Designing a minibinder against magnesium-dependent phosphatase 1

The surface this binder covers on magnesium-dependent phosphatase 1, from Autobranchia, is made of several helical stretches and the loops around them, with hydrophobic and polar side chains mixed together. The binder is an 85-residue helical protein that meets it with its second and third helices. All structures and binding effects here come from computation, and none is an experimental measurement.

Target sequence: MSNARDRARHKISTFVTLLEKKGIRLLAVDFDETLISIHSGGCWKDSAEKLSQHVRPCMRDLMEEALQRNVNVCIVTYFTQPWIIREMLKLVFKRNVEKIYVQANTAEFREKNKHQILGKEAHLAAVCTELYNQKHVIIKPEEIILFDDDTDNIETAVNFGHWAVTVRDDISYLSFDDFCTMLKNSTSRKKAKS

Starting binder sequence: DDVRRIIRLFRKRRNRRRMRRILKRLLRKAKGNIEARIFAWRLIQLIDRGTDRLIRRAIRYLMDRFPDNPDVREFLMEILEIVDD

Backbone model:
């Protein structure tokens, strides 16, 4: 590995260690413009292989590191085709891909949640319910960190007591230094970035 | 002016304390319903952080989410009456 690649992996590892230290037990990642660098249009008509080409390396590495540790990982998205996300994830992650929870805007989900005026809260609640059913783990609001590009979703998440990170187009491994600073110096109610 | 502002702040804090108590009762009553408990924990955080508008939106969403649970709906209506006060 080059020195640059070692430094990049160290930044991710340091951040995930801090997540654990702060008692964060669920890493929630948005799909469009967060895990992938583009907007899929809500419905993807091309192959999962072409979709995987848009995955942000730092977000992939973040999720991979969390999966190797004691942090649950989920994707929470307005995207409607979770099976395409699952196919893409199999191309991107070598191990532990089956441990990633995916909550998308399926027809069933929309029927149960007729108004999505609360950002990702219904999606997060569905993931937390599944975690309880499968592992008998109760995830409290302050034990969640959400990565999302939509500032309204971030503001809502902070109001519901989650840690939250606004993902910008230029997010990189260097951004994780700032995220570590945020975790060290703030409570969850102050973590929303506009 | 300053007296009126202080009275409004005091009433708002009192109302939020009342809403929190209702949510704690809901948590006790909903021990067999994990989804209701998950949302109740979130609402407790929202009471401390959110605007009255966001609280109303959250309550209305949850009333639609639990249409067949009259106990949960009763607690939510109680909160809605306080926030509209």
């Amino acid at each position: 590995m080059s020195n640059a690649r070692d430094r990049a992996r160290h930044k991710i590892s340091t951040f995930v260690t801090l997540l654990e230290k702060k008692g964060i037990r669920l890493l929630a990642v948005d799909f469009d413009e967060t895990l992938i660098s583009i907007h899929s249009g809500g419905c993807w008509k091309d192959s999962a292989e072409k979709l995987s080409q848009h995955v942000r390396p730092c977000m992939r590495d973040l999720m991979e590191e969390a999966l190797q540790r004691n942090v649950n990982v989920c994707i929470v998205t307005y995207f409607t085709q979770p099976w395409i996300i699952r196919e893409m994830l199999k191309l991107v992650f070598k191990r532990n891909v089956e441990k990633i929870y995916v909550q998308a805007n399926t027809a069933e989900f929309r029927e149960k949640n007729k108004h999505q005026i609360l950002g990702k809260e219904a999606h997060l609640a569905a993931v937390c319910t599944e975690l309880y059913n499968q592992k008998h783990v109760i995830i409290k609001p302050e034990e969640i960190i959400l990565f999302d590009d939509d500032t309204d979703n971030i503001e809502t998440a902070v109001n519901f007591g989650h840690w939250a990170v606004t993902v910008r187009d230029d997010i990189s491994y260097l951004s994780f230094d700032d995220f570590c600073t945020m975790l060290k110096n703030s409570t969850s109610r102050k973590k929303a970035k506009s | 002016d300053d007296v009126r502002r202080i009275i409004r702040l005091f009433r708002k804090r009192r109302n939020r304390r009342r809403m929190r108590r209702i949510l704690k009762r809901l948590l006790r009553k909903a021990k067999g319903n994990i989804e209701a408990r998950i949302f109740a924990w979130r609402l407790i955080q929202l009471i401390d952080r959110g605007t009255d508008r966001l609280i109303r939106r959250a309550i209305r969403y949850l009333m639609d989410r639990f249409p067949d649970n009259p106990d949960v709906r009763e607690f939510l209506m109680e909160i809605l009456e306080i926030v509209d006060d």

At the start, binder helix 2 makes most of the contacts. Its I34, E35, I38 and F39 lie along the target helix running through A125 to Y132, and its W41, R42, Q45, L46 and R49 meet the region around target P141 and N159 to H162. From helix 3, binder R57, A58 and Y61 reach target N113, I117 and L118. Each design is made from the template, meaning the leading sequence at that point, and compared with it. Swaps always refer to the binder.

The first design, I34L, is predicted to bind much worse. Near the start of helix 2, isoleucine sits against target Y132 and I138. Leucine keeps Y132 but trades I138 for T129, and farther away binder R57 stops resting against target I117. The two side chains are equally large and similarly hydrophobic, so shape is the likely issue, though these modest shifts don't fully explain so large a drop. The starting sequence remains the template.

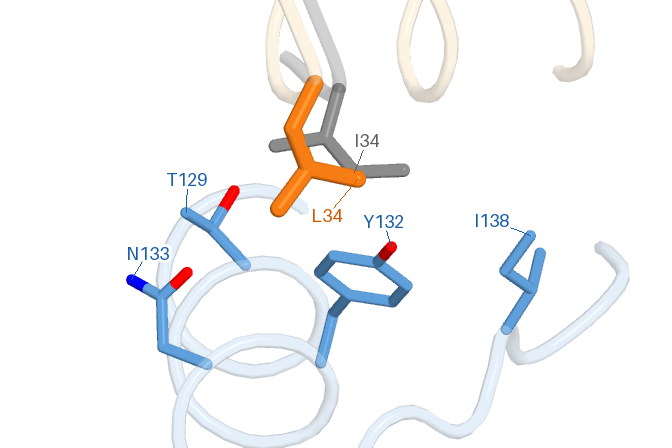
I34L beside target T129, Y132, N133 and I138, with the old side chain in gray, the new one in orange and target residues in blue. These views use one predicted model apiece and draw its polar contacts as dashes; only those that persist from model to model count as bonds in the text.

I38H + R57I comes out worse in predicted binding. Binder I38 lies across target A125, C128 and T129, and the more polar histidine gives up A125. On helix 3, R57 hydrogen bonds to the backbone of target I117, which isoleucine's side chain cannot do, and the replacement only grazes I117 and L118. Binder R42 also loses target P141. Either swap could be responsible, and neither is kept.

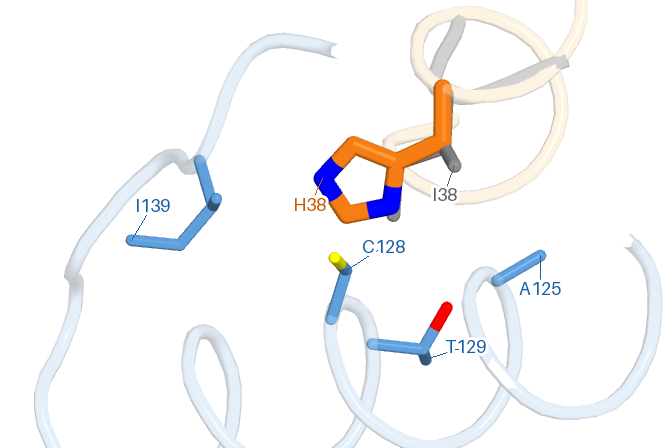
I38H with target A125, C128, T129 and I139.

With I34L + E35R, predicted binding is far worse. The template has I34 against target Y132 and I138 and E35 against T129, but the variant cannot be placed reliably on the target, so there are no new contacts to interpret. I34L already does badly alone, which leaves the effect of the arginine unknown. Both are dropped.

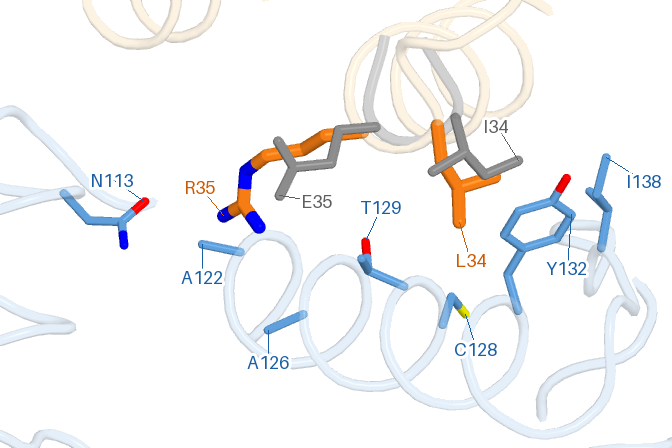
I34L + E35R with target residues including C128, T129, Y132 and I138.

L46E is predicted to bind much worse. Leucine on helix 2 rests against target N159 and F160, and its backbone hydrogen bonds to the backbone of N159. The glutamate variant has no trustworthy docked position. A plausible reading is that a carboxylate is costly to bury against an aromatic ring where a hydrocarbon used to sit. Leucine stays.

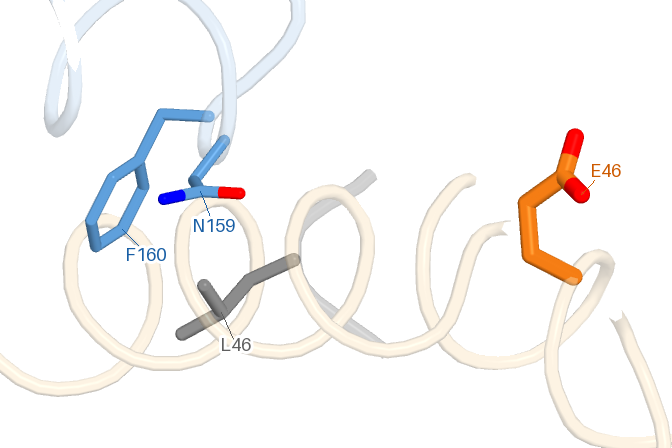
L46E, overlaid on the earlier design's pose, with target N159 and F160.

For Q45W + R57L, the prediction is worse binding. Binder Q45 touches target P141, F160 and G161. Tryptophan keeps these, reaches R189 and hydrogen bonds to E142. Meanwhile, leucine at 57 still touches target I117 but cannot hydrogen bond to its backbone, and binder R49 loses G161. The tryptophan's wider reach does not add up to a gain in this pair, and the template is unchanged.

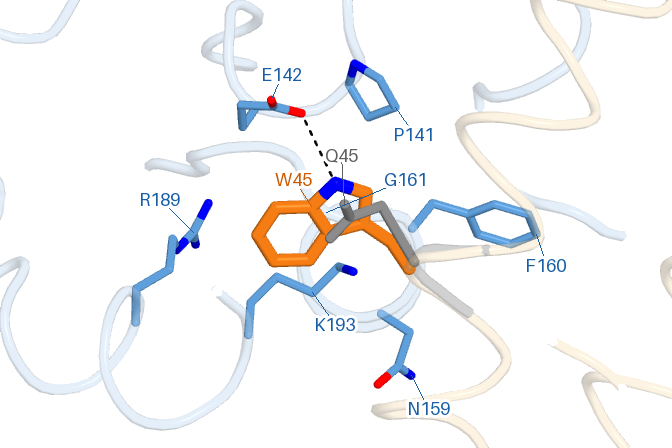
Q45W with target residues including P141, E142, F160, G161 and R189.

L54Q leads to worse predicted binding. This helix 3 leucine leans on target N159, and glutamine replaces that contact with a hydrogen bond to the same residue, while binder R42 loses target P141. An amide can hydrogen bond just as readily to water, so the new bond may not repay the lost nonpolar contact. The template keeps L54.

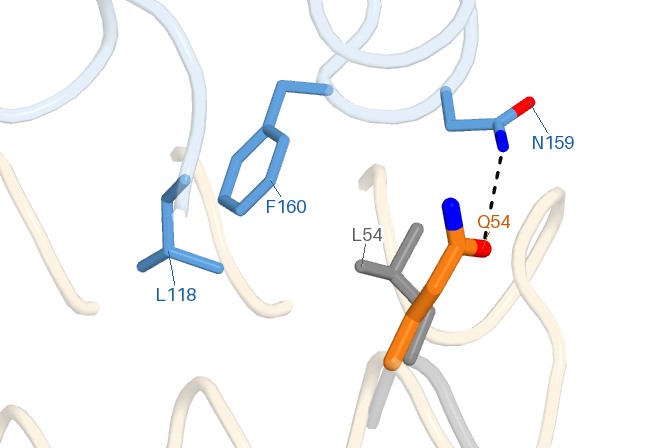
L54Q with target L118, N159 and F160.

R42F is predicted to bind better. Arginine, in the middle of helix 2, forms a salt bridge with target E121 and lies against P141, F160 and H162. Phenylalanine gives up the salt bridge, keeps the other neighbors and adds L124, A125 and I144. These residues line a largely hydrophobic pocket, and filling it with a ring is apparently worth more than pairing charges at its edge. This design becomes the template.

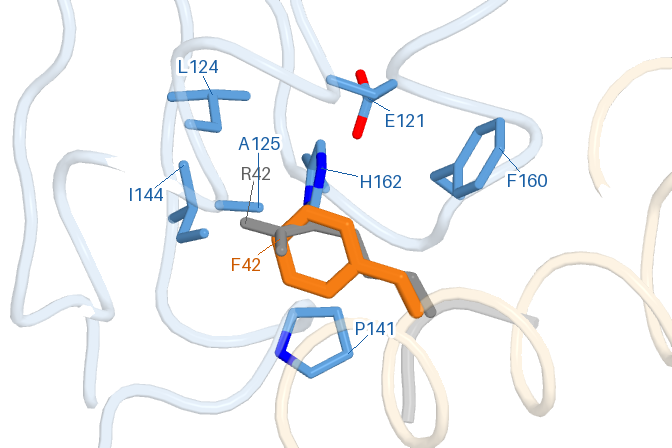
R42F with target E121, L124, A125, P141, I144, F160 and H162.

F42W + Y61F is predicted to bind worse than this new template. Tryptophan keeps the pocket contacts and extends to target E121 and C128, while binder Q45 loses G161. On helix 3, removing the Y61 hydroxyl ends a hydrogen bond to target N113, but the ring still touches N113 and L118 and adds Q116 and A122. Binder R57 gains target L118, and binder D64 meets K114 and hydrogen bonds to Q116. Tryptophan may crowd the pocket, although this pair cannot separate the two swaps. It is set aside.

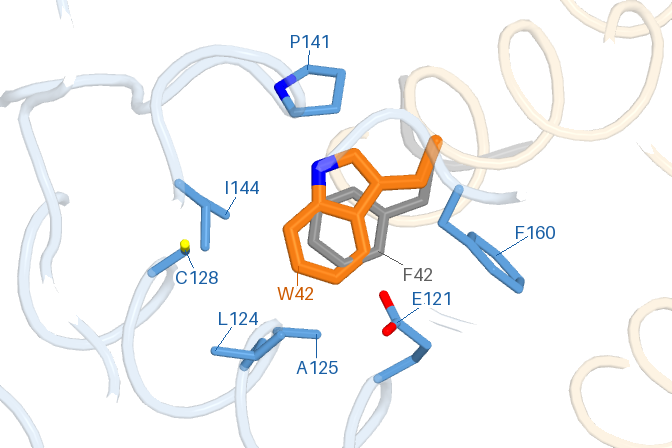
F42W with target residues including E121, L124, C128, P141, I144 and F160.

With I34Y, the modelled result is worse binding. In the current template, I34 touches only target Y132. Tyrosine reaches T129 and I138 too, so a shortage of contacts isn't the explanation. The end of the helix may have trouble accommodating a side chain that extends farther toward T129, as leucine also does. Isoleucine stays.

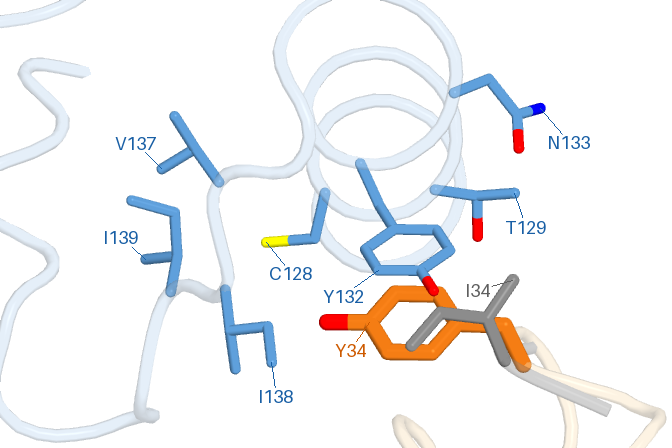
I34Y with target residues including T129, Y132, N133 and I138.

F39W + Y61F gives better predicted binding. Binder F39 touches only target A125, whereas the larger tryptophan spans L118, E121, A122 and A125. F61 again gives up the hydrogen bond to target N113, and lies against N113, Q116, I117, L118 and A122. Elsewhere, binder E35 gains a salt bridge with target K112, R57 gains L118 and R65 gains N113.

Both rings now share target L118 and A122, which suggests a joint hydrophobic patch formed from two binder helices. Neither swap is tested alone, so the credit belongs to the pair. Y61F's presence here also makes F42W the likelier problem in the earlier combination. The template now carries F39W + R42F + Y61F.

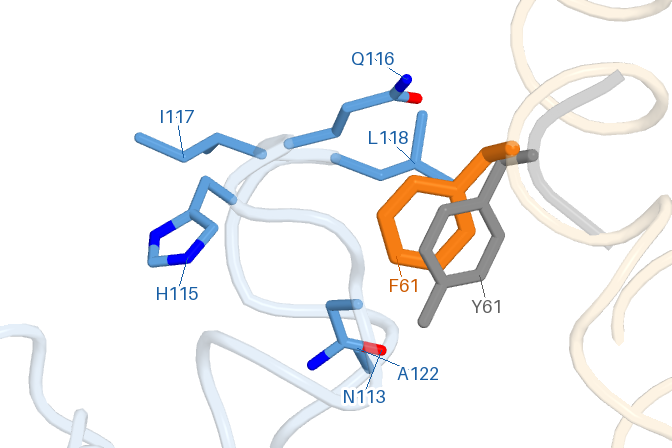
Y61F with target N113, H115, Q116, I117, L118 and A122.

W41H + T51A leaves predicted binding about the same. On helix 2, W41 lies against target I138, K140 and P141. The smaller histidine loses I138, which binder I34 picks up. Position 51 is in a binder loop and makes no lasting contact as either threonine or alanine. The pair is not adopted.

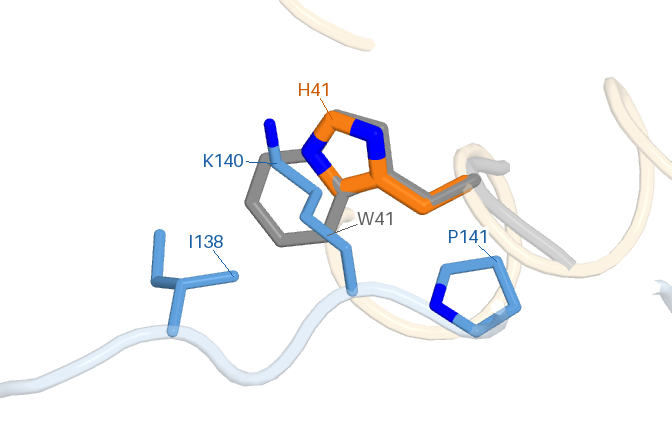
W41H with target I138, K140 and P141.

E35K makes no real difference to predicted binding. It reverses the charge, removing the salt bridge with target K112, and the lysine rests against T129 instead. That bridge seems to contribute little, as is common for charge pairs exposed to water. E35 stays in the template.

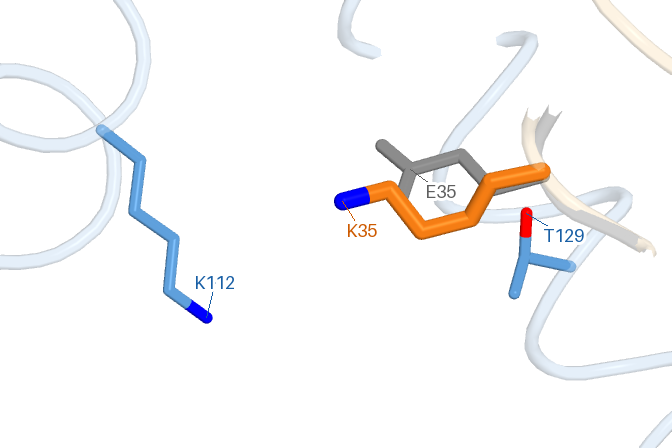
E35K with target K112 and T129.

For W41H + R65K, predicted binding is roughly level with the template. Histidine again cedes target I138 to binder I34. R65, in the loop after helix 3, hydrogen bonds to both the side chain and backbone of target N113. Lysine keeps a bond to N113 and finds the backbone of K112, while binder E35 loses its salt bridge. Either positive side chain appears able to serve this polar edge, and the template stands.

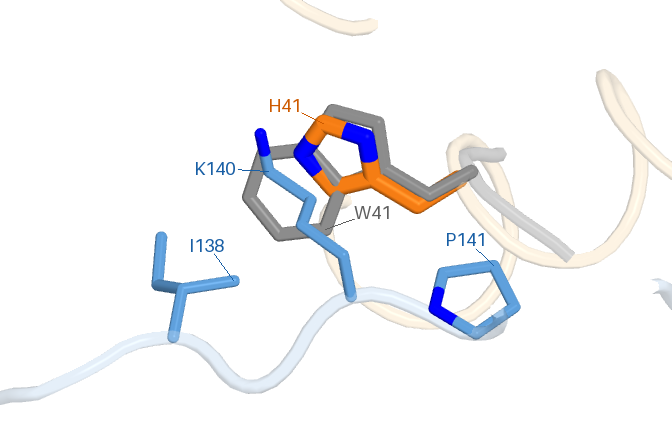
W41H, from the design with R65K, beside target I138, K140 and P141.

W41H alone is predicted to bind about as well as the template. Histidine holds target K140 and P141, and binder I34 again takes over I138. With the swap isolated, the full bulk of tryptophan looks unnecessary here, though there is no gain to carry forward.

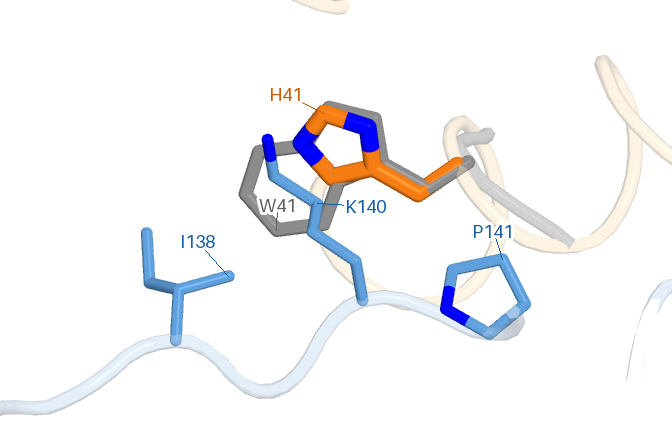
W41H on its own with target I138, K140 and P141.

W41H + Q45A also yields essentially unchanged predicted binding. Position 41 behaves as before, while shortening glutamine to alanine loses target F160 and G161 and leaves only P141. Those glutamine contacts seem dispensable, perhaps because binder F42 and L46 already cover F160. The template is retained.

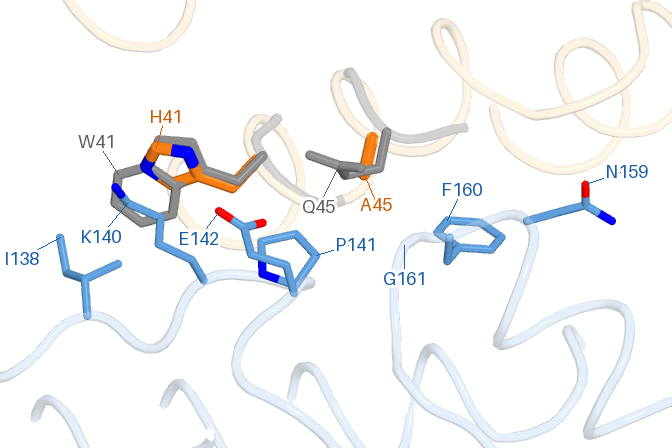
W41H + Q45A with target residues including I138, K140, P141, F160 and G161.

L27E has no clear effect on predicted binding. The position is on binder helix 1, and neither side chain keeps up any contact with the target, which fits the result. The swap is not kept.

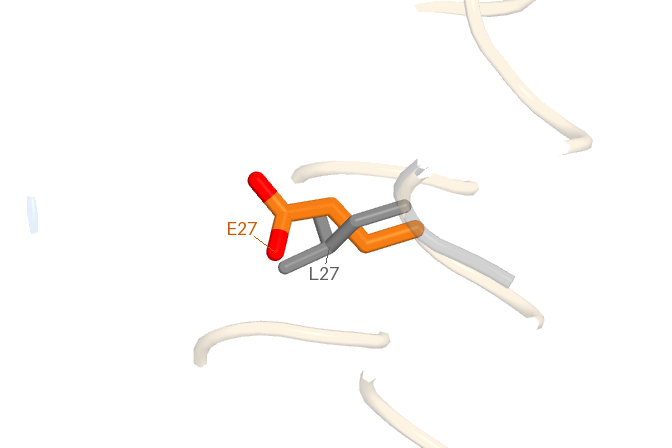
L27E, with no target residue near enough to be drawn.

With I34P + R57K, the binder is predicted to do about as well as before. Proline touches target Y132 just as isoleucine does, although binder W41 loses I138. It is compact and often tolerated near the start of a helix, which may be why it fits here. Lysine preserves R57's hydrogen bond to the target I117 backbone and its contact with L118. Neither swap is carried forward.

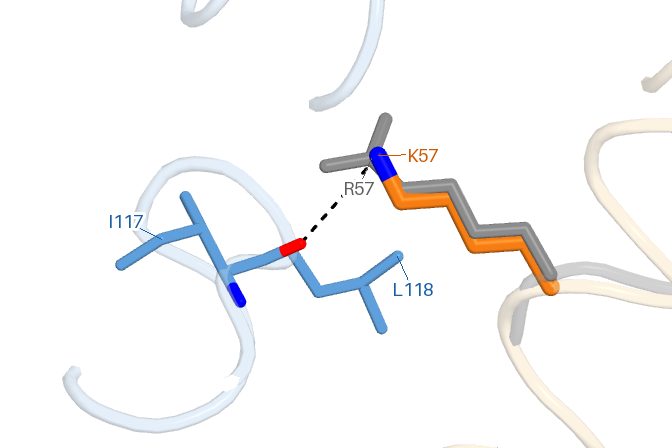
R57K, from the design with I34P, beside target I117 and L118.

R57K by itself is neutral in predicted binding. This time lysine touches target L118 without the bond to I117, while binder D64 gains contact with K114 and a hydrogen bond to Q116. The I117 bond therefore looks replaceable, and its loss alone may not explain the earlier designs with isoleucine or leucine here. The template keeps R57.

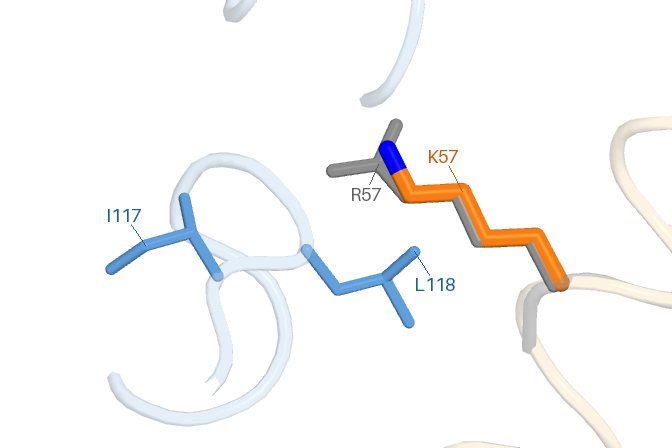
R57K on its own with target I117 and L118.

The best design overall is the starting binder with F39W + R42F + Y61F. It is predicted to bind better than the start, and its interface is modelled with confidence.

Final binder sequence: DDVRRIIRLFRKRRNRRRMRRILKRLLRKAKGNIEARIWAWFLIQLIDRGTDRLIRRAIRFLMDRFPDNPDVREFLMEILEIVDD

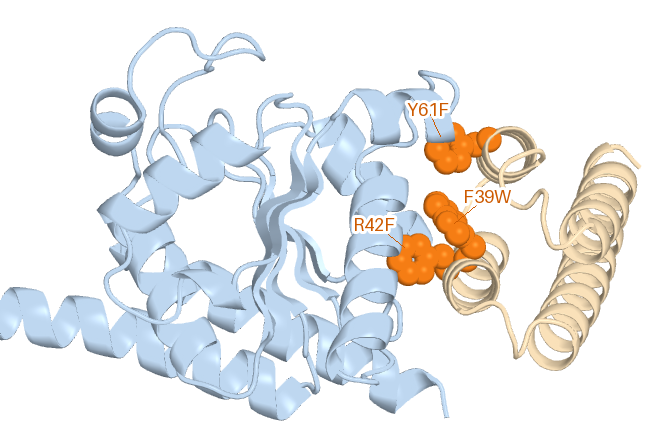
The final complex, with the target in pale blue, the binder in pale orange and the side chains changed by F39W + R42F + Y61F as orange spheres.

Against this target, the predictions favor a well-fitted aromatic center. They prefer phenylalanine at binder position 42, in the pocket of target L124, A125, P141, I144, F160 and H162, together with the W39 and F61 pair over target L118 and A122. Around that center, they favor leucine at binder 46 and 54 beside target N159, and a compact residue such as isoleucine at 34 against Y132. Keeping I38 and a long positive side chain at 57 is also sensible, though the unfavorable swaps there are only tested in pairs.

The predictions argue against glutamate at binder 46, glutamine at 54, leucine or tyrosine at 34 and, less certainly, tryptophan at 42. Positions 27, 35, 41, 51 and 65 tolerate the swaps tried, and 45 tolerates alanine. An extra hydrogen bond or a longer reach is no guarantee of better predicted binding, and the gains come where aromatic rings match the target's hydrophobic patches.